# Mutating a nanobody against a Neptunomonas lipoprotein

The target, a lipoprotein from Neptunomonas: MKLLGPLLCCIWLTACTTHGVQNPNYTQVRSSLVVNDINNYGCAQPLISDIEYIIDTGVRVTETELHDHYSTTGCSVSGTLLDNGLVKDFTFDFGGLIYINDGTTIACGPSCCADPSFEYCTYEE

The starting nanobody, numbered sequentially like the target and not by an antibody scheme: QVQLVESGGGSAQPGGSLRLSCAVSGSIAVIVILGWFRQAPGKQRELVARIRTEDGRTNYADSVKGRFTISRDNGWNTVYLQSNSLKPEDSAVYYCNVKLILRGSAKVEDYWGQGTQVTVSS

Modelled complex:
Amino acid sequence: MKLLGPLLCCIWLTACTTHGVQNPNYTQVRSSLVVNDINNYGCAQPLISDIEYIIDTGVRVTETELHDHYSTTGCSVSGTLLDNGLVKDFTFDFGGLIYINDGTTIACGPSCCADPSFEYCTYEE
Amino acid sequence: QVQLVESGGGSAQPGGSLRLSCAVSGSIAVIVILGWFRQAPGKQRELVARIRTEDGRTNYADSVKGRFTISRDNGWNTVYLQSNSLKPEDSAVYYCNVKLILRGSAKVEDYWGQGTQVTVSS
């Protein structure tokens, strides 16, 4: 008779009860980016570190905030990243906007745009 | 590589009008935002008006709403500021500003014109 099942179940139930709704943790932008240049502008591929900078320093924005304060450029890249180990798709518009396929949008907002060394900024008050 | 050439400044009487122009040239992939800023002596530079190329939407400083109009040609290479009902308080150096991406670049960059003086007599 295997009595170890209840103990293992309790251990895993404890792990499950700590799961809750965790904040997304986006990491590891993968190097296989696809440039989207529909208008034939000659858009170059951005550095991975520029995308990760927006992930680290940017703000989550609503569609109303995007409409009111940000611009798209018609230059973007598509790729993948990790969210707590799960692979997710994203599109990065060069206006400083990262659209993640879970419905999250991260933007280079006021703090990110205040960095004089960072140039993917379209935020306007 | 990118040049912004402002014109149309000068002197006006109160209630008069001036039309400012800014011609943008260079190896440009896309122009994102076109705007006008101004700076009076002893003051900080302030936004006057801007226009987004994405949807043509405009924003104006409260001090110029209803009097000034920003517009552009269809090519997005020239931006205008029609400045009506001018007041002595509008006297300043006016600067064209453009956010753009150069051809072959992945960066949105800011460029500023050299400025054009507007003087409204009191």

All structures were predicted, and each mutation's effect came from comparing modelled interfaces, not from measurement.

## Candidate 1: E109P

Glu109, in the binder's CDR3, lay close to the target's Glu119. According to the model, E109P likely enhanced binding, and the candidate became the template for further mutations.

Proline only grazed Glu119, while the binder's Lys99 gained a hydrogen bond to the Cys121 backbone and contact with Thr122. Removing the repulsion between two carboxylates probably helped, and proline may also have steadied the loop.

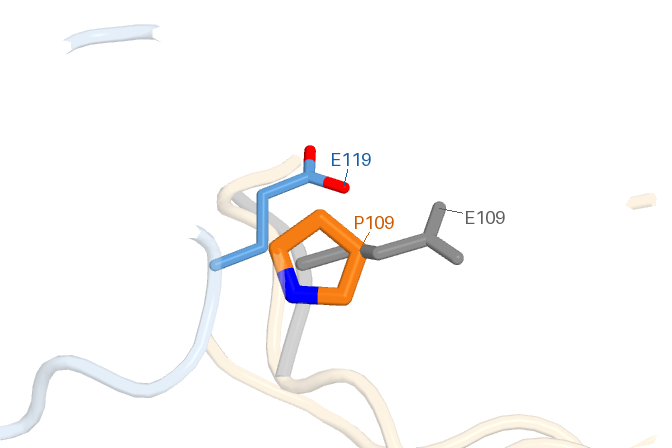
E109P beside Glu119, with the old side chain gray, the new one orange and target residues blue. Throughout, dashed lines are the polar contacts of just the one model drawn; the text counts only contacts that most of the models share.

## Candidate 2: I33S

Ile33, in CDR1, rested against the target's Ser71 and Glu124. Evaluation of I33S placed it far below the template in predicted binding, and it was discarded.

Serine made no lasting contact with the target. A small polar group probably could not fill the space that the branched hydrocarbon had occupied.

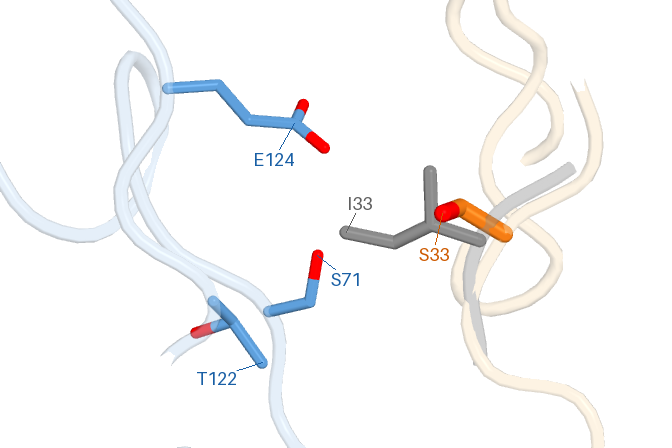
I33S with the target's Ser71, Thr122 and Glu124.

## Candidate 3: V30L, S105M and A106I

Val30 in CDR1 touched the target's Tyr41. In CDR3, Ser105 formed a main-chain hydrogen bond with Ala44, and Ala106 nestled among Pro46, Phe94 and Tyr120. Together, the mutations sharply lowered predicted affinity, so the template stayed.

The model could not place this binder reliably. All three side chains had grown, and crowding at position 106 was plausible, but no single mutation could be blamed.

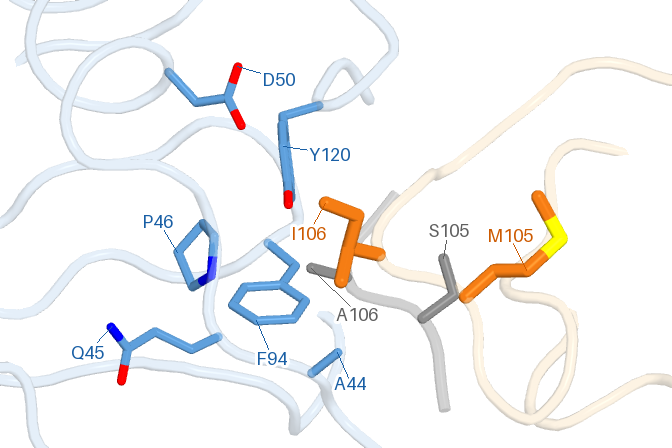
A106I and S105M with the target's Ala44, Pro46, Phe94 and Tyr120.

## Candidate 4: R50A

The binder's Arg50, in CDR2, lay against the target's Glu124 and formed a salt bridge with it. With R50A, the candidate was predicted to bind far more loosely than the template and was dropped.

No dependable arrangement of the complex emerged. Alanine has neither the reach nor the charge to pair with glutamate, which suggested that the salt bridge was an anchor.

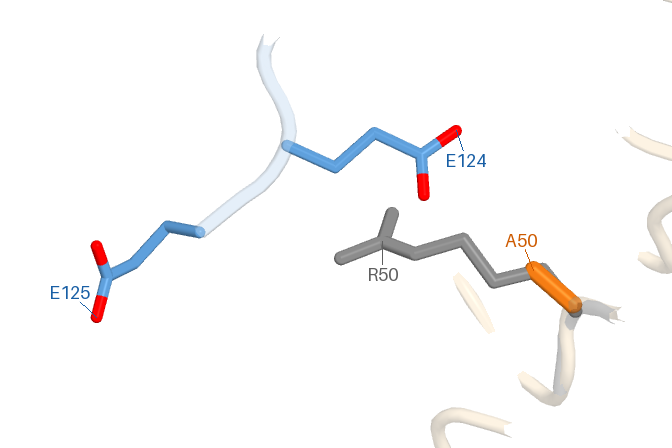
R50A near the target's Glu124 and Glu125, with the variant laid onto the earlier design's pose.

## Candidate 5: A106S and P109K

The binder's Ala106 sat among the target's Pro46, Phe94 and Tyr120, while Pro109 skimmed Glu119. The model indicated that A106S with P109K likely strengthened binding, and this became the template.

Ser106 kept all three neighbours and hydrogen-bonded to Tyr120, and Lys109 formed a salt bridge with Glu119. Elsewhere, the binder's Arg52 traded backbone bonds to His67 and Tyr70 for a bond to Ser71, and Lys99 lost its bond to Cys121. Either new polar pairing could have supplied the gain.

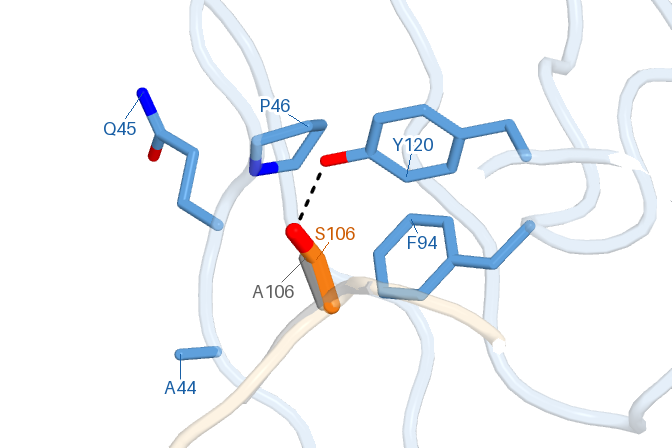
A106S with the target's Pro46, Phe94 and Tyr120.

## Candidate 6: K107Y

Lys107, in CDR3, lay along the target's Glu119 and Tyr120 and formed a salt bridge with the target's Asp50. K107Y ranked far below the template in modelled binding and was not kept.

Tyrosine still touched Glu119 and Tyr120, but the salt bridge was gone. This acidic patch apparently needed a positive charge more than an aromatic surface.

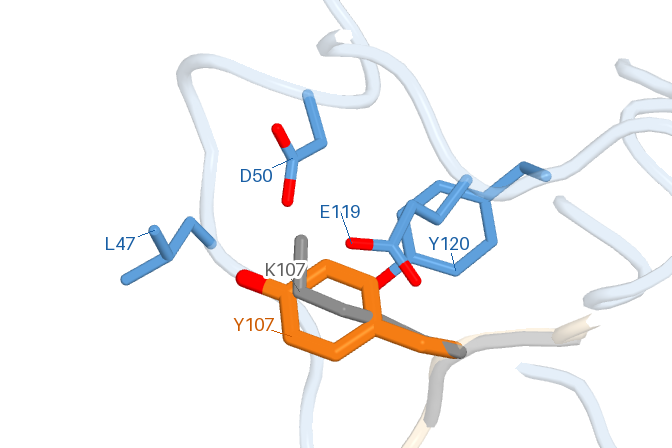
K107Y with the target's Asp50, Glu119 and Tyr120.

## Candidate 7: R103Q and V108Y

In CDR3, Arg103 hydrogen-bonded to the backbone of the target's Tyr41, and Val108 paired main chain to main chain with Glu119. The two mutations lowered predicted affinity, leaving the template in place.

Both bonds survived, and Tyr108 added contact with the target's Thr73, Cys121 and Thr122. The contacts therefore did not explain the decline, though lost positive charge or the ring's bulk might have contributed.

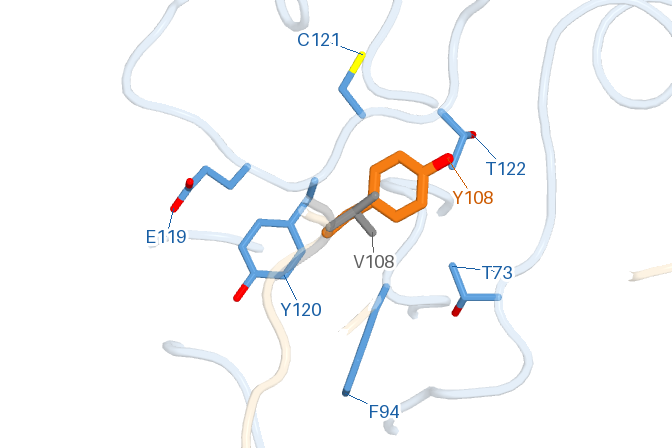
V108Y with the target's Thr73, Glu119, Cys121 and Thr122.

## Candidate 8: R52H, R103Y and K107S

Arg52, in CDR2, hydrogen-bonded to the target's Ser71 and Asp68 backbone. The binder's Arg103 bonded to the Tyr41 backbone, and Lys107 paired with the target's Asp50. The resulting candidate was expected to bind much more weakly than the template and was set aside.

His52 kept only the Ser71 bond, and Tyr103 hardly reached Tyr41. Ser107 hydrogen-bonded to Glu119 but could not replace the salt bridge. Stripping three basic residues from an acidic interface was probably costly, and K107Y had already implicated one of them.

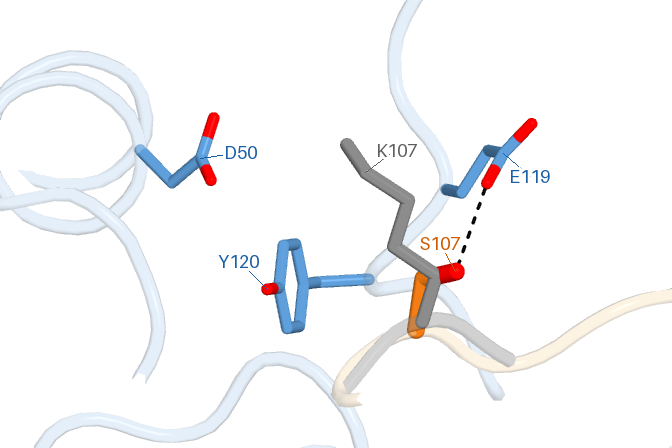
K107S with the target's Asp50, Glu119 and Tyr120.

## Candidate 9: R50K

The binder's Arg50 still held its salt bridge to the target's Glu124. By the model's account, R50K likely had little effect on binding, and the template retained arginine.

Lysine preserved both the contact and the salt bridge, while the binder's Arg52 switched a bond from Ser71 to the His67 backbone. Set beside R50A, this suggested that a long, positive side chain mattered more than arginine itself.

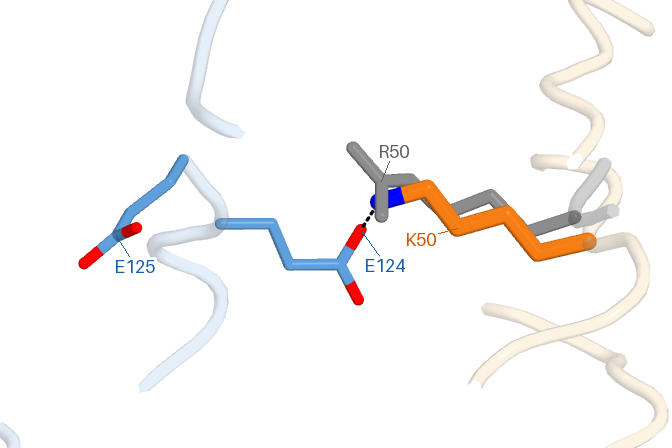
R50K with the target's Glu124 and Glu125.

## Candidate 10: R103Y, V108M and K109T

The binder's Arg103 and Val108 bonded to the backbones of the target's Tyr41 and Glu119, respectively, and Lys109 formed a salt bridge with Glu119. The candidate came out about level with the template in predicted binding and was not adopted.

Tyr103 lay against Tyr41 and Gly42, Met108 kept the main-chain bond and reached Thr122, and Thr109 lost contact. New packing may have offset the lost polar interactions, or those interactions may have been worth little.

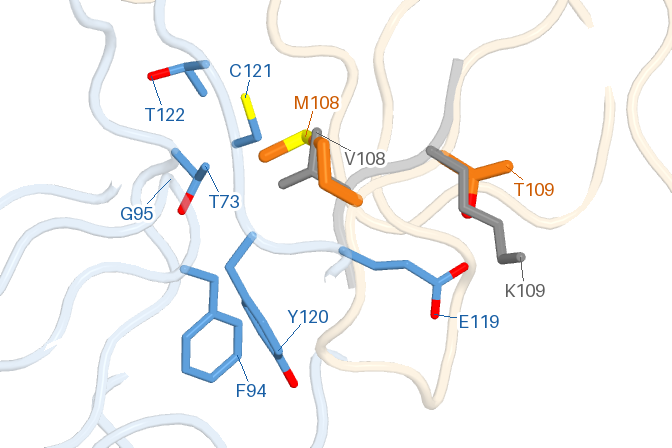
V108M and K109T with the target's Phe94, Glu119 and Thr122.

## Candidate 11: A29G, I33V and E54S

In CDR1, Ala29 touched the target's Tyr41 and Ile33 touched Ser71. Glu54 in CDR2 hydrogen-bonded to the Thr72 backbone. These mutations raised predicted affinity, and all three entered the template.

Each smaller residue only brushed its former partner. However, the binder's Arg57 gained a salt bridge with Asp68, and Arg52 exchanged its Ser71 bond for backbone bonds to His67 and Tyr70. Shedding bulk and a negative charge may have let CDR2 settle better, although the individual contributions were not separated.

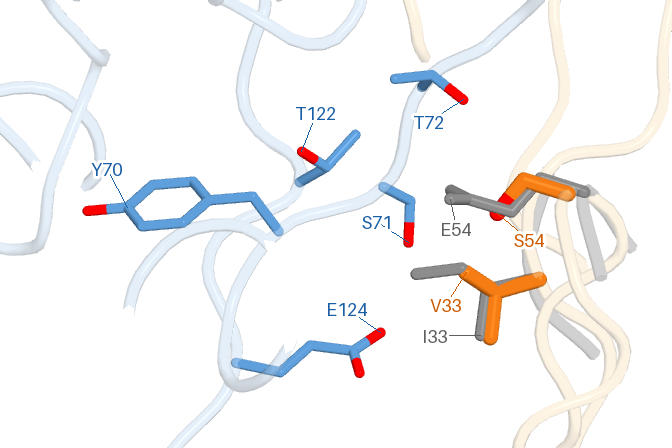
E54S and I33V with the target's Ser71, Thr72 and Glu124.

## Candidate 12: V32I

Val32, in CDR1, leaned on the target's Thr73. The V32I candidate was predicted to bind about as tightly as the template, which kept valine.

Isoleucine touched the same threonine, and the binder's Arg52 picked up contact with Ser71. The site seemed to tolerate an extra carbon without rewarding it.

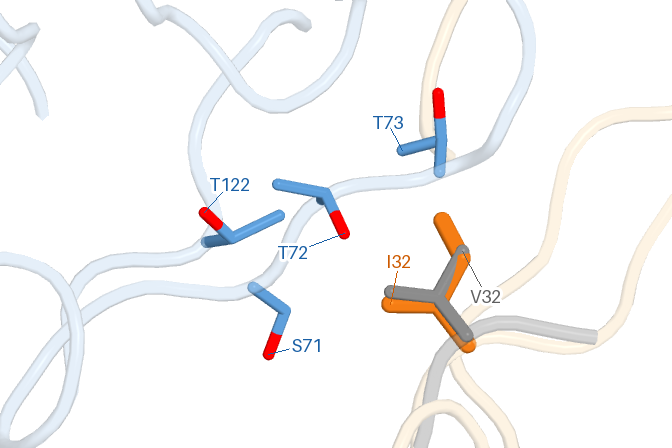
V32I with the target's Ser71, Thr72 and Thr73.

## Candidate 13: G29D, R52V and R57K

The binder's Gly29 lay at the edge of the target's Tyr41. Arg52 bonded to the His67 and Tyr70 backbones, while Arg57 bonded to His67 and paired with Asp68. The model suggested that the mutations likely weakened binding severely, and none was kept.

Asp29 found no stable partner, and Val52 and Lys57 made only glancing contacts. The binder's Arg50 also lost its Glu124 salt bridge, which passed to Lys99. Dismantling the arginine network around the target's short helix was a probable cause, though the added acid could have contributed.

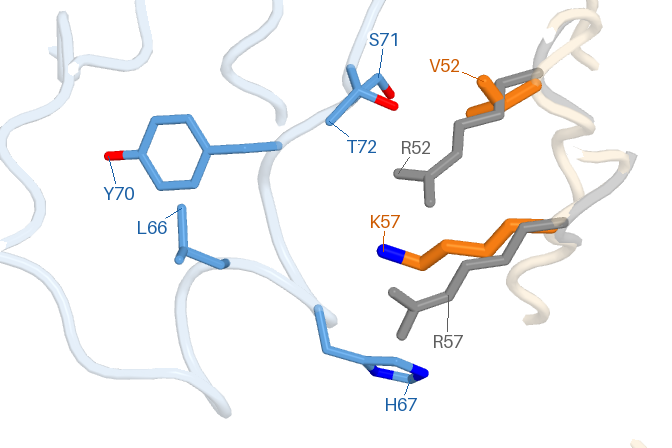
R52V and R57K near the target's His67, Tyr70 and Ser71, with the old binder laid onto the new pose.

## Candidate 14: G104T

Gly104, in CDR3, formed a main-chain hydrogen bond with the target's Gly42. The prediction put G104T far below the template, and glycine stayed.

Threonine lost that contact and the binder shifted. Its Ile101 left Phe94, Arg103 lost a bond to Asn40, and Lys99 replaced Arg50 as the salt-bridge partner of Glu124. This close backbone approach probably required glycine's small size or flexibility.

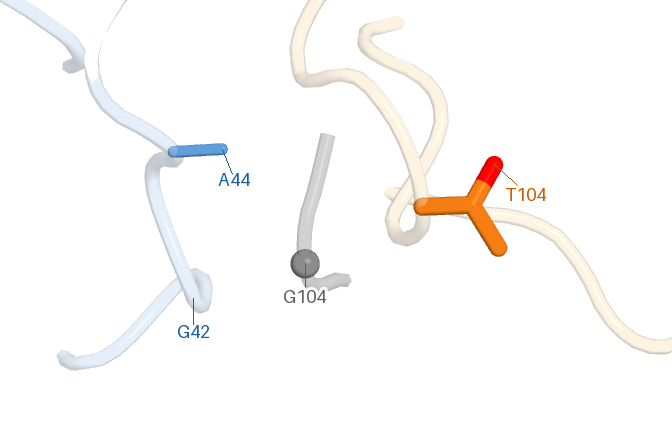
G104T with the target's Gly42 and Ala44.

## Candidate 15: K109P

The binder's Lys109 lay against the target's Glu119 in a salt bridge. K109P raised modelled affinity and was carried into the template.

Proline scarcely touched Glu119, but the binder's Lys99 regained its Cys121 backbone bond and Val108 met Phe94. The Lys99 bond had also appeared with E109P, so proline probably shaped the loop in a way that outweighed the salt bridge. In hindsight, A106S was the likelier source of the gain in candidate 5.

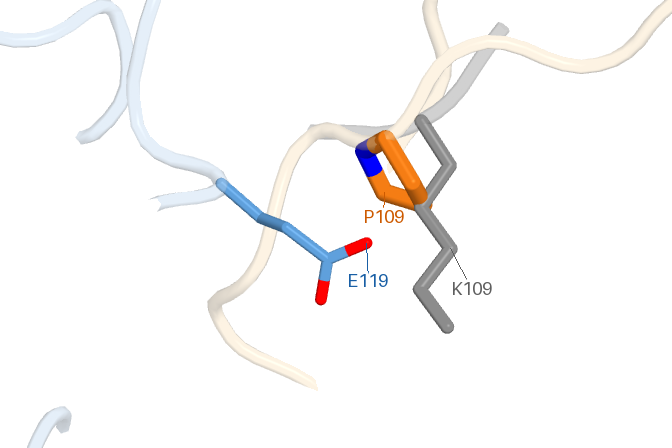
K109P beside the target's Glu119.

## Candidate 16: R50N, D55N and R103F

The binder's Arg50 paired with the target's Glu124, Asp55 in CDR2 grazed His67, and Arg103 bonded to the Asn40 and Tyr41 backbones. This candidate was predicted to be a far looser binder than the template and was rejected.

The model found no convincing placement for it. Loss of the charge at position 50 was the leading suspect, given R50A, but the other mutations were not tested alone.

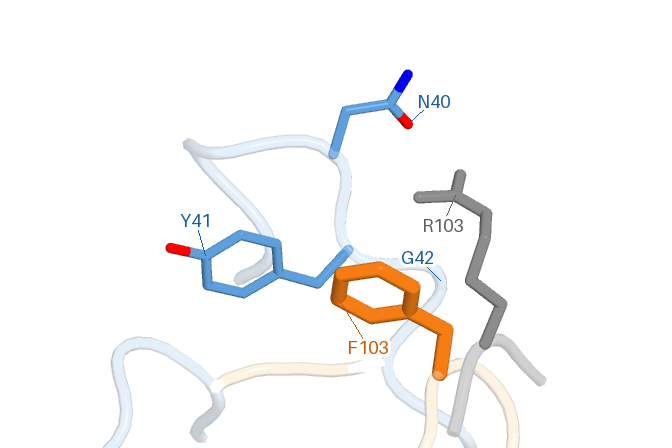
R103F with the target's Asn40, Tyr41 and Gly42.

## The final design

The best design was candidate 15, carrying A29G, I33V, E54S, A106S and E109P relative to the start. Its interface was modelled with confidence, and its predicted binding was far better than that of the starting nanobody.

Its sequence: QVQLVESGGGSAQPGGSLRLSCAVSGSIGVIVVLGWFRQAPGKQRELVARIRTSDGRTNYADSVKGRFTISRDNGWNTVYLQSNSLKPEDSAVYYCNVKLILRGSSKVPDYWGQGTQVTVSS

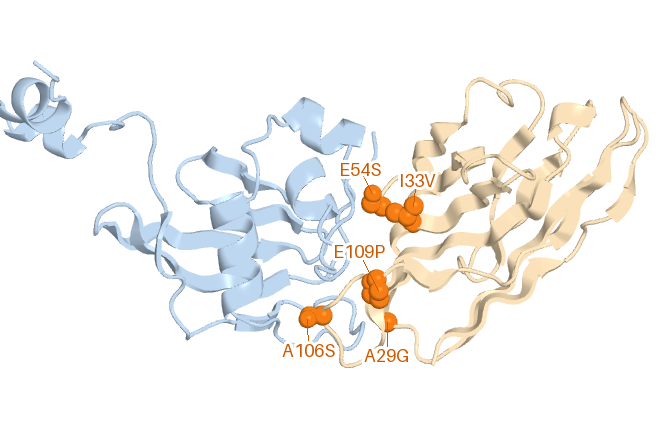
The final complex, with the target pale blue, the binder pale orange and side chains that differ from the start as orange spheres.

## What the predictions favored

The predictions favored positive side chains facing the target's acids. Binder position 50 took arginine or lysine opposite Glu124, and Lys107 served the patch formed by the target's Asp50 and Glu119. Arg52 and Arg57 held the stretch from His67 to Tyr70, although neither was mutated alone.

CDR3 carried much of the remaining interface. Gly104, Ser105 and Val108 made main-chain bonds to the target's Gly42, Ala44 and Glu119, while hydrophobic Ile101 covered Thr73, Cys75 and Phe94. Position 106 suited a small residue, probably best a serine bonding to Tyr120, and proline at 109 outranked both glutamate and lysine. In CDR1, branched hydrophobic residues fitted positions 32 and 33.

The predictions argued against removing the charge at binder position 50 or 107, placing serine at 33, replacing Gly104, or setting an acid beside the target's Glu119. Added bulk brought no predicted gain, even where it made new contacts.